User: The target is a cystatin domain-containing protein from Cloeon dipterum.

Target sequence: MSRVVCGGAAPARDASDEVQNVCDQVKPRVEQILGASLTQYRALKYRPQTVAGINYFVKVDTGNGNFLHLRIYKNLKGEVELSGLQEGKTELEEIEYFERHLNFD

Starting nanobody binder, numbered sequentially: EVQLVESGGGLVQAGGSLRLSCAASGFTKGIYKMYWYRQAPGKEREWVAAIERGGRTKYADSVKGRFTISRDNSKNTVYLQMNSLKPEDTAVYYCNVIAEVSRGLYRAYWGQGTQVTVSS

Co-folded model of the target and the binder:
């Protein structure tokens, strides 16, 4: 079997419970950055990008018409980190690649 | 090293009850959040219930009112009380724990699963 993996992110797909679990792993960091607890935190759509590991670009519904776009890196050991967070997204904005930009301090 | 061991699965008639357990050991930091997931043959694994360190619980709509997640911190064990079981609850049930392995770096740990079969 041959598999070709391009550098761009794959087309958007509906998030599964497996993708939700990946989002849940970084939820503590998301809440830390936002300074708030999120009672709604549901992954809707995502785009994977194969790297040395996987980047996930995920559209998350946080309720009351508020949406986030997350960039999550899962390394080859299965460890995940939040590498990007975009606030103020709208329902109609499609999830897309964006550059990592989080600085933890 | 981290270990998660599920138990309590089995065969039960519709309307019956089962109690699942998941014993967690080997965690050097406190467990942040514990989950139950399930996977029926030919389907994707789906979330069932969650419990946070502070005791807050959440449930999938399909199990609300029938299932109860709880934890015993003295035994580092999480439970799933399953009542009013239906054939569609038939699945392998997995314990899942999320832990921070270093600052800002997380990992999910999974048990091997326990089979629940609900006959009509």
């Amino acid at each position: 079997m041959s598999r070709v993996v391009c550098g761009g992110a794959a087309p958007a797909r509906d998030a599964s419970d497996e993708v939700q679990n990946v989002c849940d792993q970084v939820k503590p960091r998301v809440e830390q950055i936002l300074g708030a607890s999120l009672t709604q935190y549901r992954a809707l759509k995502y785009r994977p990008q194969t790297v040395a590991g996987i980047n996930y670009f995920v559209k998350v519904d946080t309720g009351n018409g508020n949406f986030l776009h997350l960039r999550i890196y899962k390394n080859l050991k299965g460890e995940v980190e939040l590498s990007g967070l975009q606030e103020g997204k709208t329902e109609l904005e499609e999830i897309e690649y964006f550059e990592r930009h989080l600085n933890f301090d | 090293e981290v270990q998660l061991v599920e138990s309590g699965g089995g065969l039960v008639q519709a309307g019956g009850s089962l109690r699942l357990s998941c014993a967690a050991s080997g965690f050097t930091k406190g467990i942040y959040k514990m989950y139950w997931y399930r996977q029926a043959p030919g389907k994707e694994r789906e979330w069932v219930a969650a419990i946070e360190r502070g005791g807050r619980t959440k449930y999938a709509d399909s199990v609300k009112g029938r299932f109860t997640i709880s934890r015993d911190n003295s035994k580092n064990t999480v439970y799933l009380q399953m009542n009013s079981l239906k054939p569609e609850d038939t699945a392998v049930y997995y314990c899942n724990v999320i832990a921070e392995v270093s600052r800002g770096l997380y990992r999910a740990y999974w048990g091997q699963g326990t089979q629940v079969t609900v006959s009509s």

Model: All structures and binding changes here are computed predictions, not experimental observations.

User: Binder Lys58 in CDR2 hydrogen-bonds to the target's Thr39 backbone and sits near its like-charged Lys27, while Leu105 in CDR3 rests against target Glu79. Is Lys58 to Thr with Leu105 to Tyr a gain-of-affinity pair?

Model: No, predicted affinity falls sharply, and the starting design remains the incumbent, the best so far. The variant has no reliable pose. Threonine may be too short to reach Thr39, or tyrosine too bulky, but the effects cannot be separated.

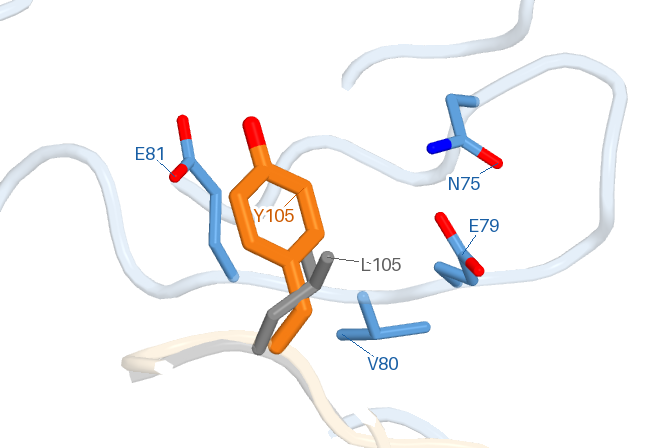
Leu105 to Tyr near target Glu79, Val80 and Glu81, with the old side chain gray, the new one orange and target residues blue. Throughout, dashed lines are the polar contacts of just the one model drawn; the text follows the consensus of the predictions, so the two can differ.

User: Ile98 in CDR3 lies against Asp24 and Gln25 in the target's helix. If Ile98 to Asp were made, would binding suffer?

Model: Yes, predicted binding suffers badly, and no dependable complex emerges. Aspartate probably gives up a close nonpolar fit while bringing negative charge beside Asp24.

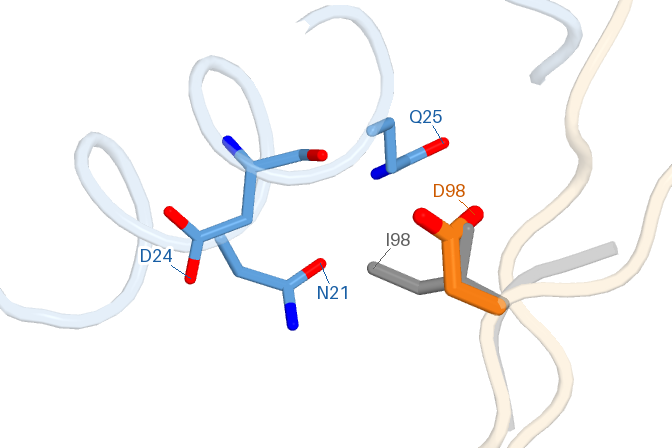
Ile98 to Asp, overlaid on the earlier pose, with target Asn21, Asp24 and Gln25.

User: Ala99 in CDR3 has no lasting contact with the target. Estimate whether Ala99 to Ser improves, impairs or maintains binding.

Model: It likely improves binding in the model, and this variant becomes the incumbent. Serine makes no lasting contact either, though binder Lys33 no longer sits near the target's like-charged Lys27. The hydroxyl may influence the loop's shape, but no direct contact explains the gain.

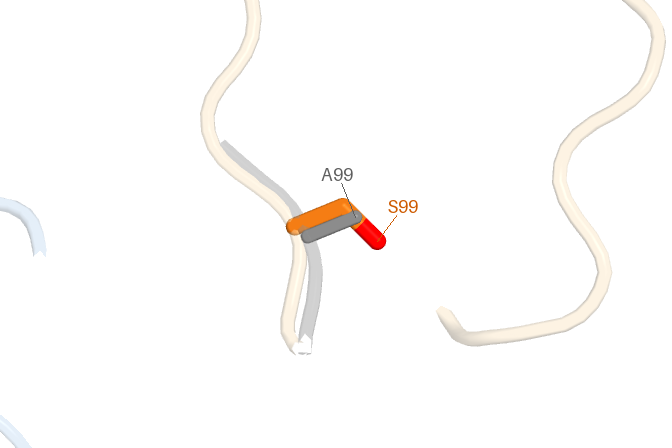
Ala99 to Ser, with no target residue close enough to draw.

User: Lys29 in CDR1 makes no stable target contact, and Arg107 in CDR3 only grazes target Gln25, Lys77, Gly78 and Glu79. Is the variant with Lys29 to Phe and Arg107 to Lys a stronger or weaker binder than the incumbent?

Model: Stronger, by prediction, so both substitutions are carried forward. Phe29 stays off the interface, while Lys107 hydrogen-bonds to the target's Lys77 backbone. In the framework, Glu44 gains a hydrogen bond to target Ser16 and Trp110 settles against target Asn21, though binder Tyr35 loses its bond to target Asp24. Lys107 may anchor the loop, but the pair shares the credit.

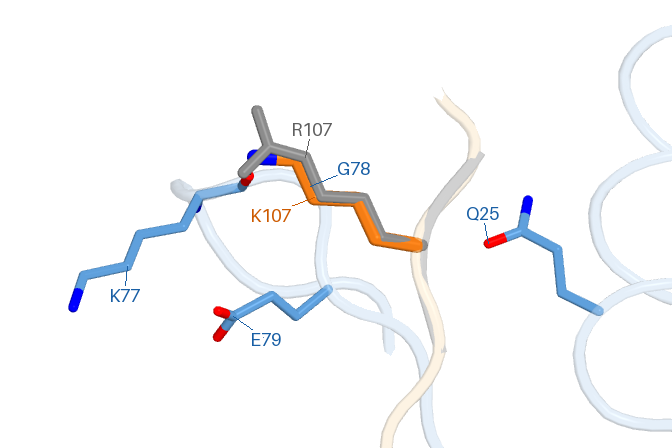
Arg107 to Lys beside target Gln25, Lys77, Gly78 and Glu79.

User: Ser99 has no stable target contact, and Lys107 bonds to the target's Lys77 backbone. Is the variant with Ser99 to Ala and Lys107 to Arg worse at binding than the incumbent?

Model: Yes, it is predicted to be far worse, with an uncertain pose. These reversions leave Phe29 as the only change from the start, suggesting that it cannot sustain the gains alone. Ser99 and Lys107 stay.

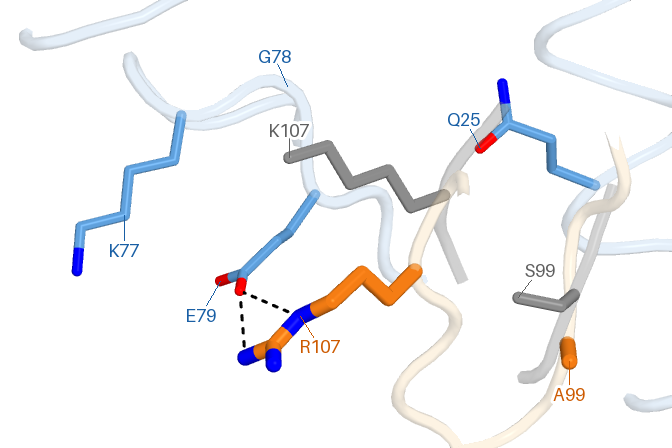
Ser99 to Ala and Lys107 to Arg, with target Gln25, Lys77, Gly78 and Glu79.

User: In CDR3, Arg103 brushes the target's Asp105. Tyr106 lies across target Gln25, Val26, Pro28 and Arg29 and forms a backbone-to-backbone hydrogen bond with Val80. Arg103 to Asn with Tyr106 to Asn: good idea or bad idea for binding?

Model: Bad idea in the model; binding drops. Asn103 has no lasting contact. Asn106 keeps the Val80 bond, touches Gln25 and hydrogen-bonds to its backbone, but loses the rest of the helix patch. Binder Leu105 and Lys107 gain contact with target Glu81 and Gly78, respectively, which apparently does not compensate. Losing the broad ring is a plausible cause, although position 103 may contribute.

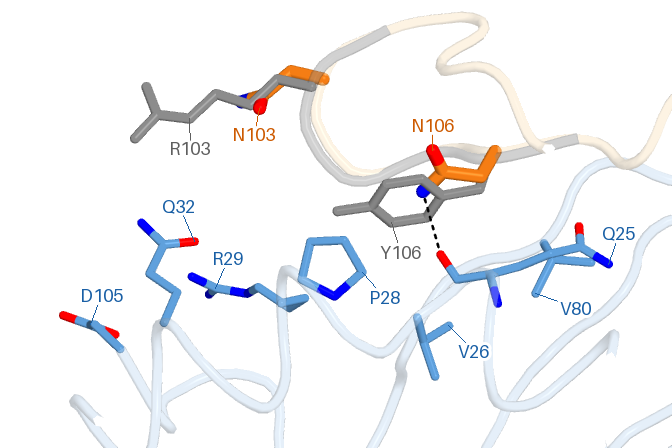
Arg103 to Asn and Tyr106 to Asn, with target Gln25, Val26, Pro28, Arg29, Val80 and Asp105.

User: Tyr106 covers that helix patch, from target Gln25 to Arg29. Is Tyr106 to Phe a gain-of-affinity substitution?

Model: No, it greatly reduces predicted affinity, and the binder cannot be placed reliably. Only the hydroxyl is removed, so a ring alone seems insufficient. Polarity may matter, which would fit the milder loss with asparagine, but no hydrogen bond from the hydroxyl appears to explain it.

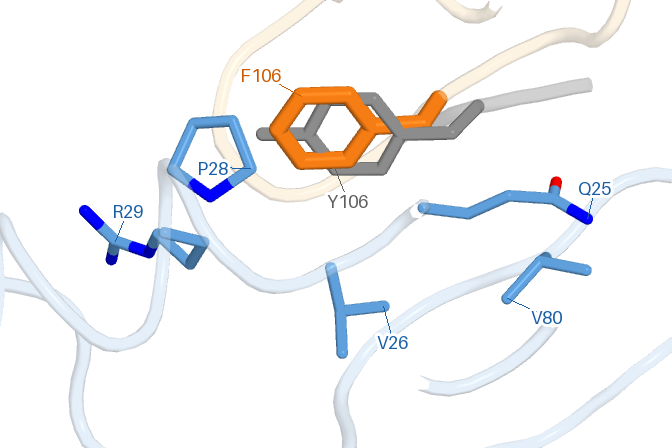
Tyr106 to Phe beside target Gln25, Val26, Pro28, Arg29 and Val80.

User: Lys107 hydrogen-bonds to the target's Lys77 backbone. If Lys107 to Gln were made, would binding suffer?

Model: Yes, computed binding suffers greatly, even though glutamine keeps that bond. Positive charge near target Glu79 may be what is missing. Arginine is positive too and appears in poorer designs, so lysine's slimmer tip may also count.

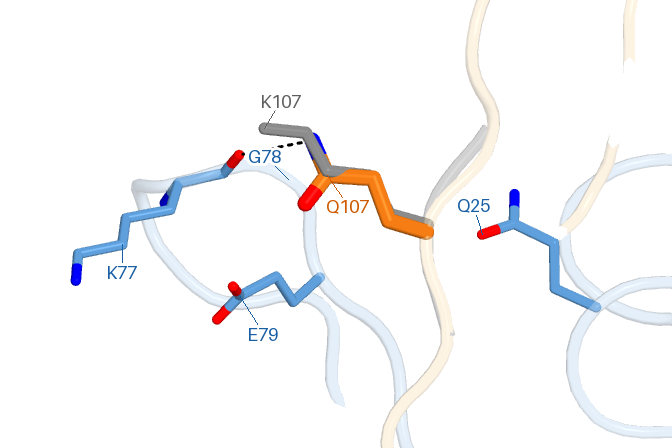
Lys107 to Gln beside target Gln25, Lys77, Gly78 and Glu79.

User: Tyr35, at the edge of CDR1, now only skims target Asp24, while Ile98 lies against Asp24 and Gln25. Estimate whether Tyr35 to Pro with Ile98 to Asn improves, impairs or maintains binding.

Model: It likely impairs binding severely in the model. The binder shifts, and neither new residue holds a target contact. Binder Glu46 leaves the like-charged target Asp17, without rescuing the variant. Proline may distort its strand, and asparagine may lose isoleucine's nonpolar fit.

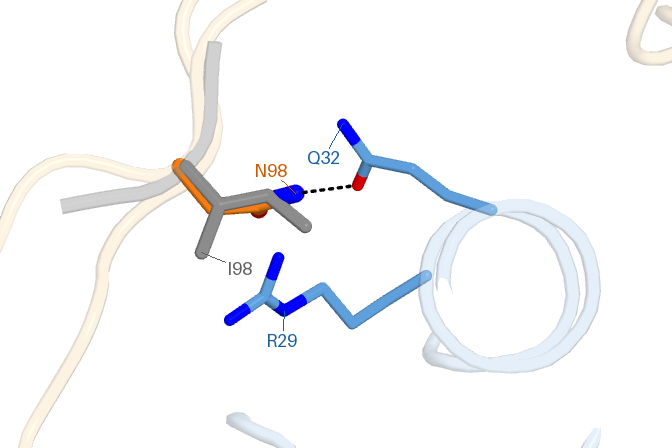
Ile98 to Asn, with the old binder overlaid on the new pose, near target Arg29 and Gln32.

User: Tyr106 spans the target's Gln25, Val26, Pro28 and Arg29. Is the Tyr106 to Val variant a stronger or weaker binder than the incumbent?

Model: Much weaker, by prediction, with no trustworthy pose. Valine offers neither tyrosine's reach nor a polar group, so it probably leaves the patch poorly covered.

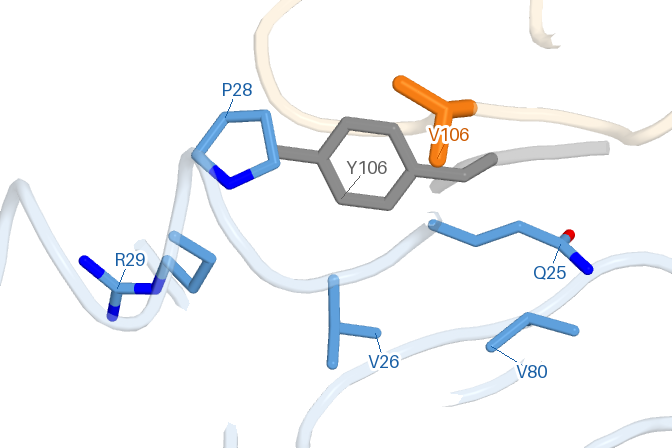
Tyr106 to Val, overlaid on the earlier pose, with target Gln25, Val26, Pro28, Arg29 and Val80.

User: Near Tyr106 and its helix patch, binder Ala108 nestles against target Gln25 and hydrogen-bonds to it through the backbone. Is the variant with Tyr106 to Asp and Ala108 to Leu worse at binding than the incumbent?

Model: Yes, it is expected to be far worse, and its placement is unresolved. Aspartate replaces a broad ring with a short charged group, and leucine may crowd Gln25. Either could be responsible.

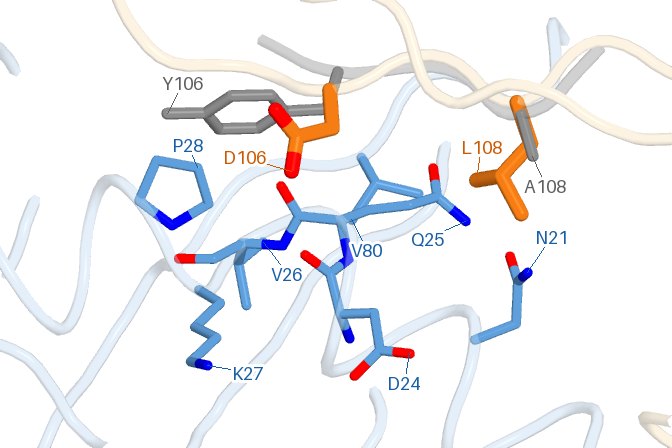
Tyr106 to Asp and Ala108 to Leu, overlaid on the earlier pose, with target residues including Asp24, Gln25, Pro28 and Val80.

User: Asn96, at the base of CDR3, hydrogen-bonds to target Asn21. Asn96 to Leu: good idea or bad idea for binding?

Model: Bad idea; predicted binding drops. Leucine only grazes Asn21, and binder Trp110 loses its contact there too. Although similar in size, leucine has no amide, which suggests that Asn21 needs a polar partner here.

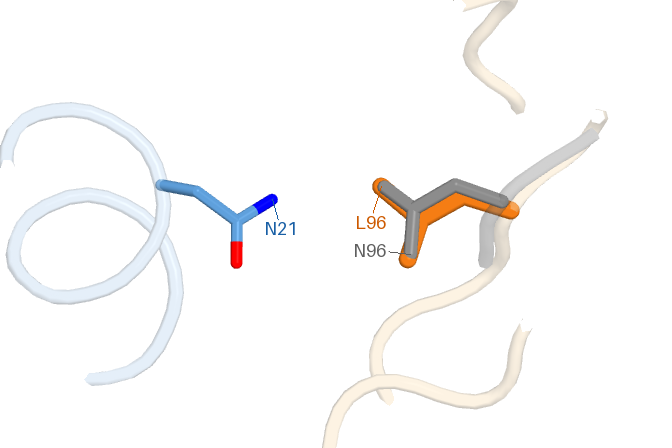
Asn96 to Leu beside target Asn21.

User: Ile98 rests against target Asp24 and Gln25. Is Ile98 to Leu a gain-of-affinity substitution?

Model: No, modelled affinity falls steeply, without a dependable pose. Leucine has the same volume but branches farther from the backbone, so shape appears to matter beyond hydrophobicity.

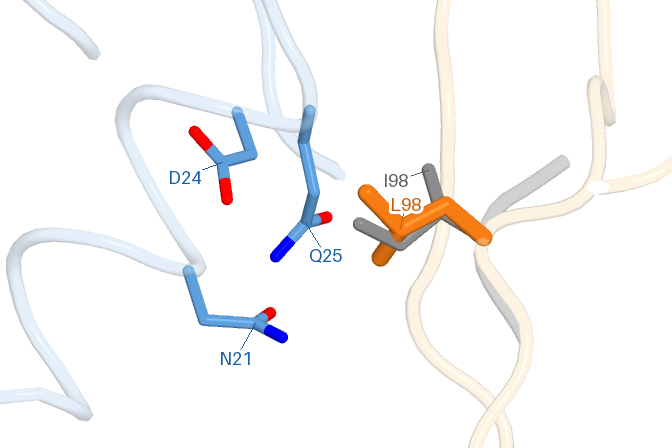
Ile98 to Leu, overlaid on the earlier pose, with target Asn21, Asp24 and Gln25.

User: Tyr35 lightly touches target Asp24, and Ile98 contacts Asp24 and Gln25. If Tyr35 to Asn and Ile98 to Val were made, would binding suffer?

Model: Yes, predicted binding suffers heavily, and the complex is uncertain. Valine keeps isoleucine's branching but is a carbon shorter, and asparagine is much smaller than tyrosine. Together they may leave a gap over Asp24, though neither is tested alone.

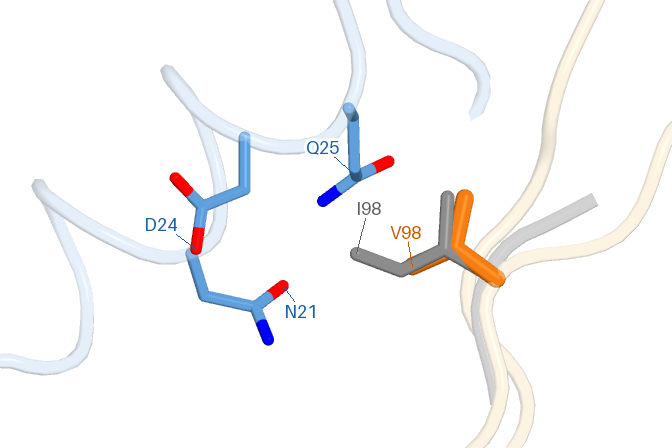
Ile98 to Val, overlaid on the earlier pose, with target Asn21, Asp24 and Gln25.

User: Arg103 grazes target Asp105, and Tyr106 covers the helix patch around target Pro28. Estimate whether Arg103 to Tyr with Tyr106 to Glu improves, impairs or maintains binding.

Model: It likely impairs binding greatly in the model, which finds no reliable pose. Glutamate could in principle pair with target Arg29, but probably cannot replace the ring against Val26 and Pro28. Removing the positive charge near Asp105 may add to the loss.

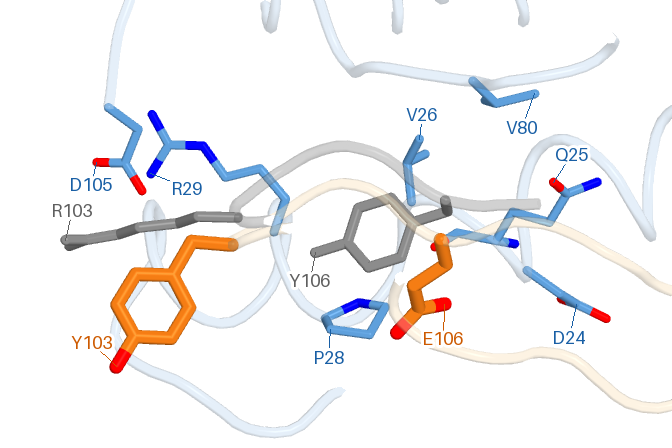
Arg103 to Tyr and Tyr106 to Glu, overlaid on the earlier pose, with target residues including Val26, Pro28, Arg29 and Asp105.

User: Val101 in CDR3 leans on Glu79 in a target strand. Is the Val101 to Ile variant a stronger or weaker binder than the incumbent?

Model: Stronger, by prediction, and it becomes the incumbent. Isoleucine contacts the same Glu79. Its extra carbon may fit more closely along the nonpolar stem of the glutamate side chain.

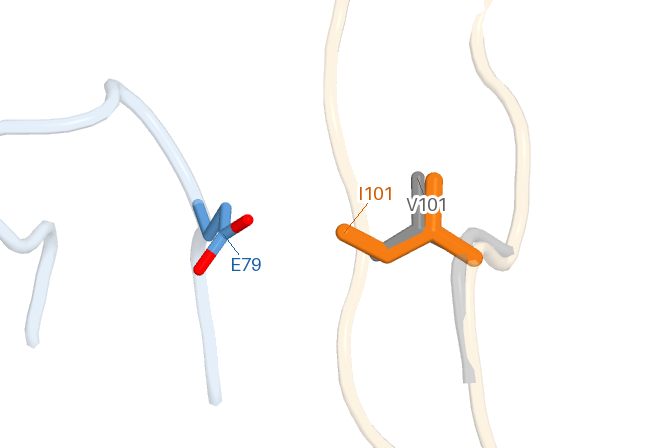
Val101 to Ile beside target Glu79.

User: Ile98 lies against target Asp24 and Gln25, and Gly104 in CDR3 skims target Val80 and Glu81. Is the variant with Ile98 to Tyr and Gly104 to Arg worse at binding than the incumbent?

Model: Yes, it is predicted to be far worse, with no credible placement. Tyrosine may be too large for the space against the helix, and arginine may deprive the loop of a turn that glycine allows. Their contributions cannot be told apart.

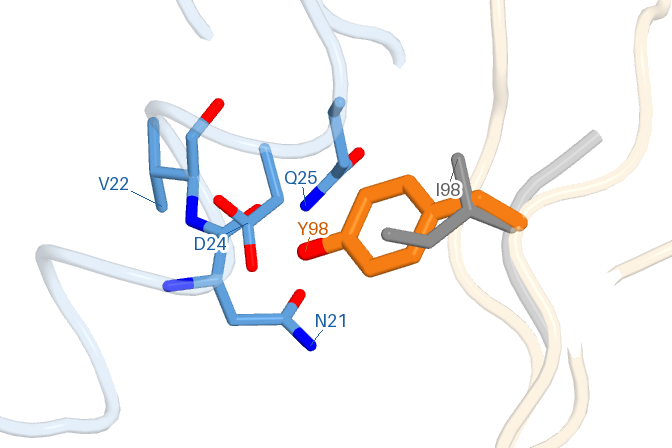
Ile98 to Tyr, overlaid on the earlier pose, with target Asn21, Val22, Asp24 and Gln25.

User: Ile101 rests against target Glu79. Ile101 to Gly: good idea or bad idea for binding?

Model: Bad idea; computed binding plunges and the pose becomes uncertain. Glycine removes the side chain and probably loosens the loop. The order of glycine, valine and isoleucine suggests that nonpolar bulk helps here.

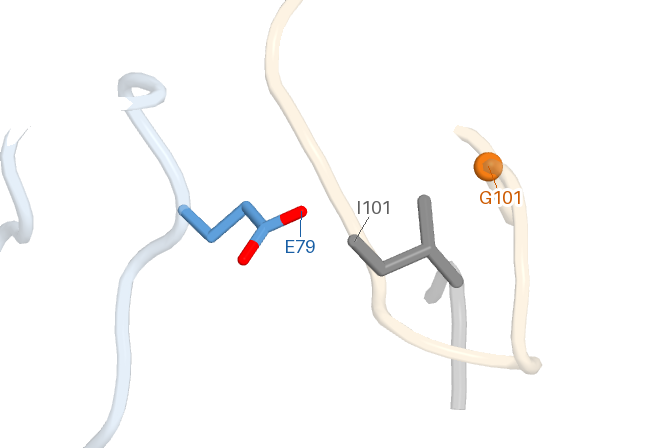
Ile101 to Gly, overlaid on the earlier pose, with target Glu79.

User: Which design is best overall?

Model: The one carrying Lys29 to Phe, Ala99 to Ser, Val101 to Ile and Arg107 to Lys. It is predicted to bind far better than the start, with a confidently modelled interface.

Final sequence: EVQLVESGGGLVQAGGSLRLSCAASGFTFGIYKMYWYRQAPGKEREWVAAIERGGRTKYADSVKGRFTISRDNSKNTVYLQMNSLKPEDTAVYYCNVISEISRGLYKAYWGQGTQVTVSS

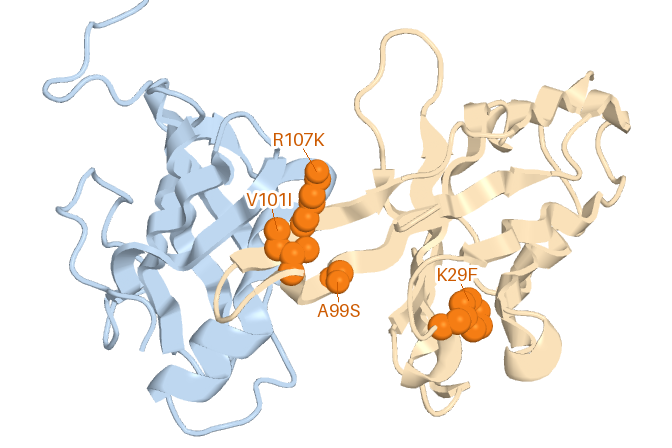
The final complex, with the target pale blue, the binder pale orange and side chains changed from the start as orange spheres.

User: What does this target want from a binder?

Model: The predictions favor a CDR3 that bridges the target's helix and the strand around Glu79 and Val80. On the helix, they favor a hydrogen-bonding Asn96 at target Asn21, isoleucine's particular shape at 98 against Asp24 and Gln25, and Tyr106 across Gln25, Val26, Pro28 and Arg29. On the strand side, they favor nonpolar Ile101 against Glu79 and positive Lys107 reaching the Lys77 backbone. Ser99 helps, apparently indirectly.

Leu105, Ala108 and the framework also contribute contacts, though their needs are not isolated. Binder Tyr37 and Trp110 meet target Asn21, Glu44 bonds to Ser16, Trp47 meets Asp17, and Arg45 forms a salt bridge with Glu18.

The predictions argue against replacing Ile98 or Tyr106, even with close relatives, and against removing the amide at 96, the side chain at 101 or the charge at 107.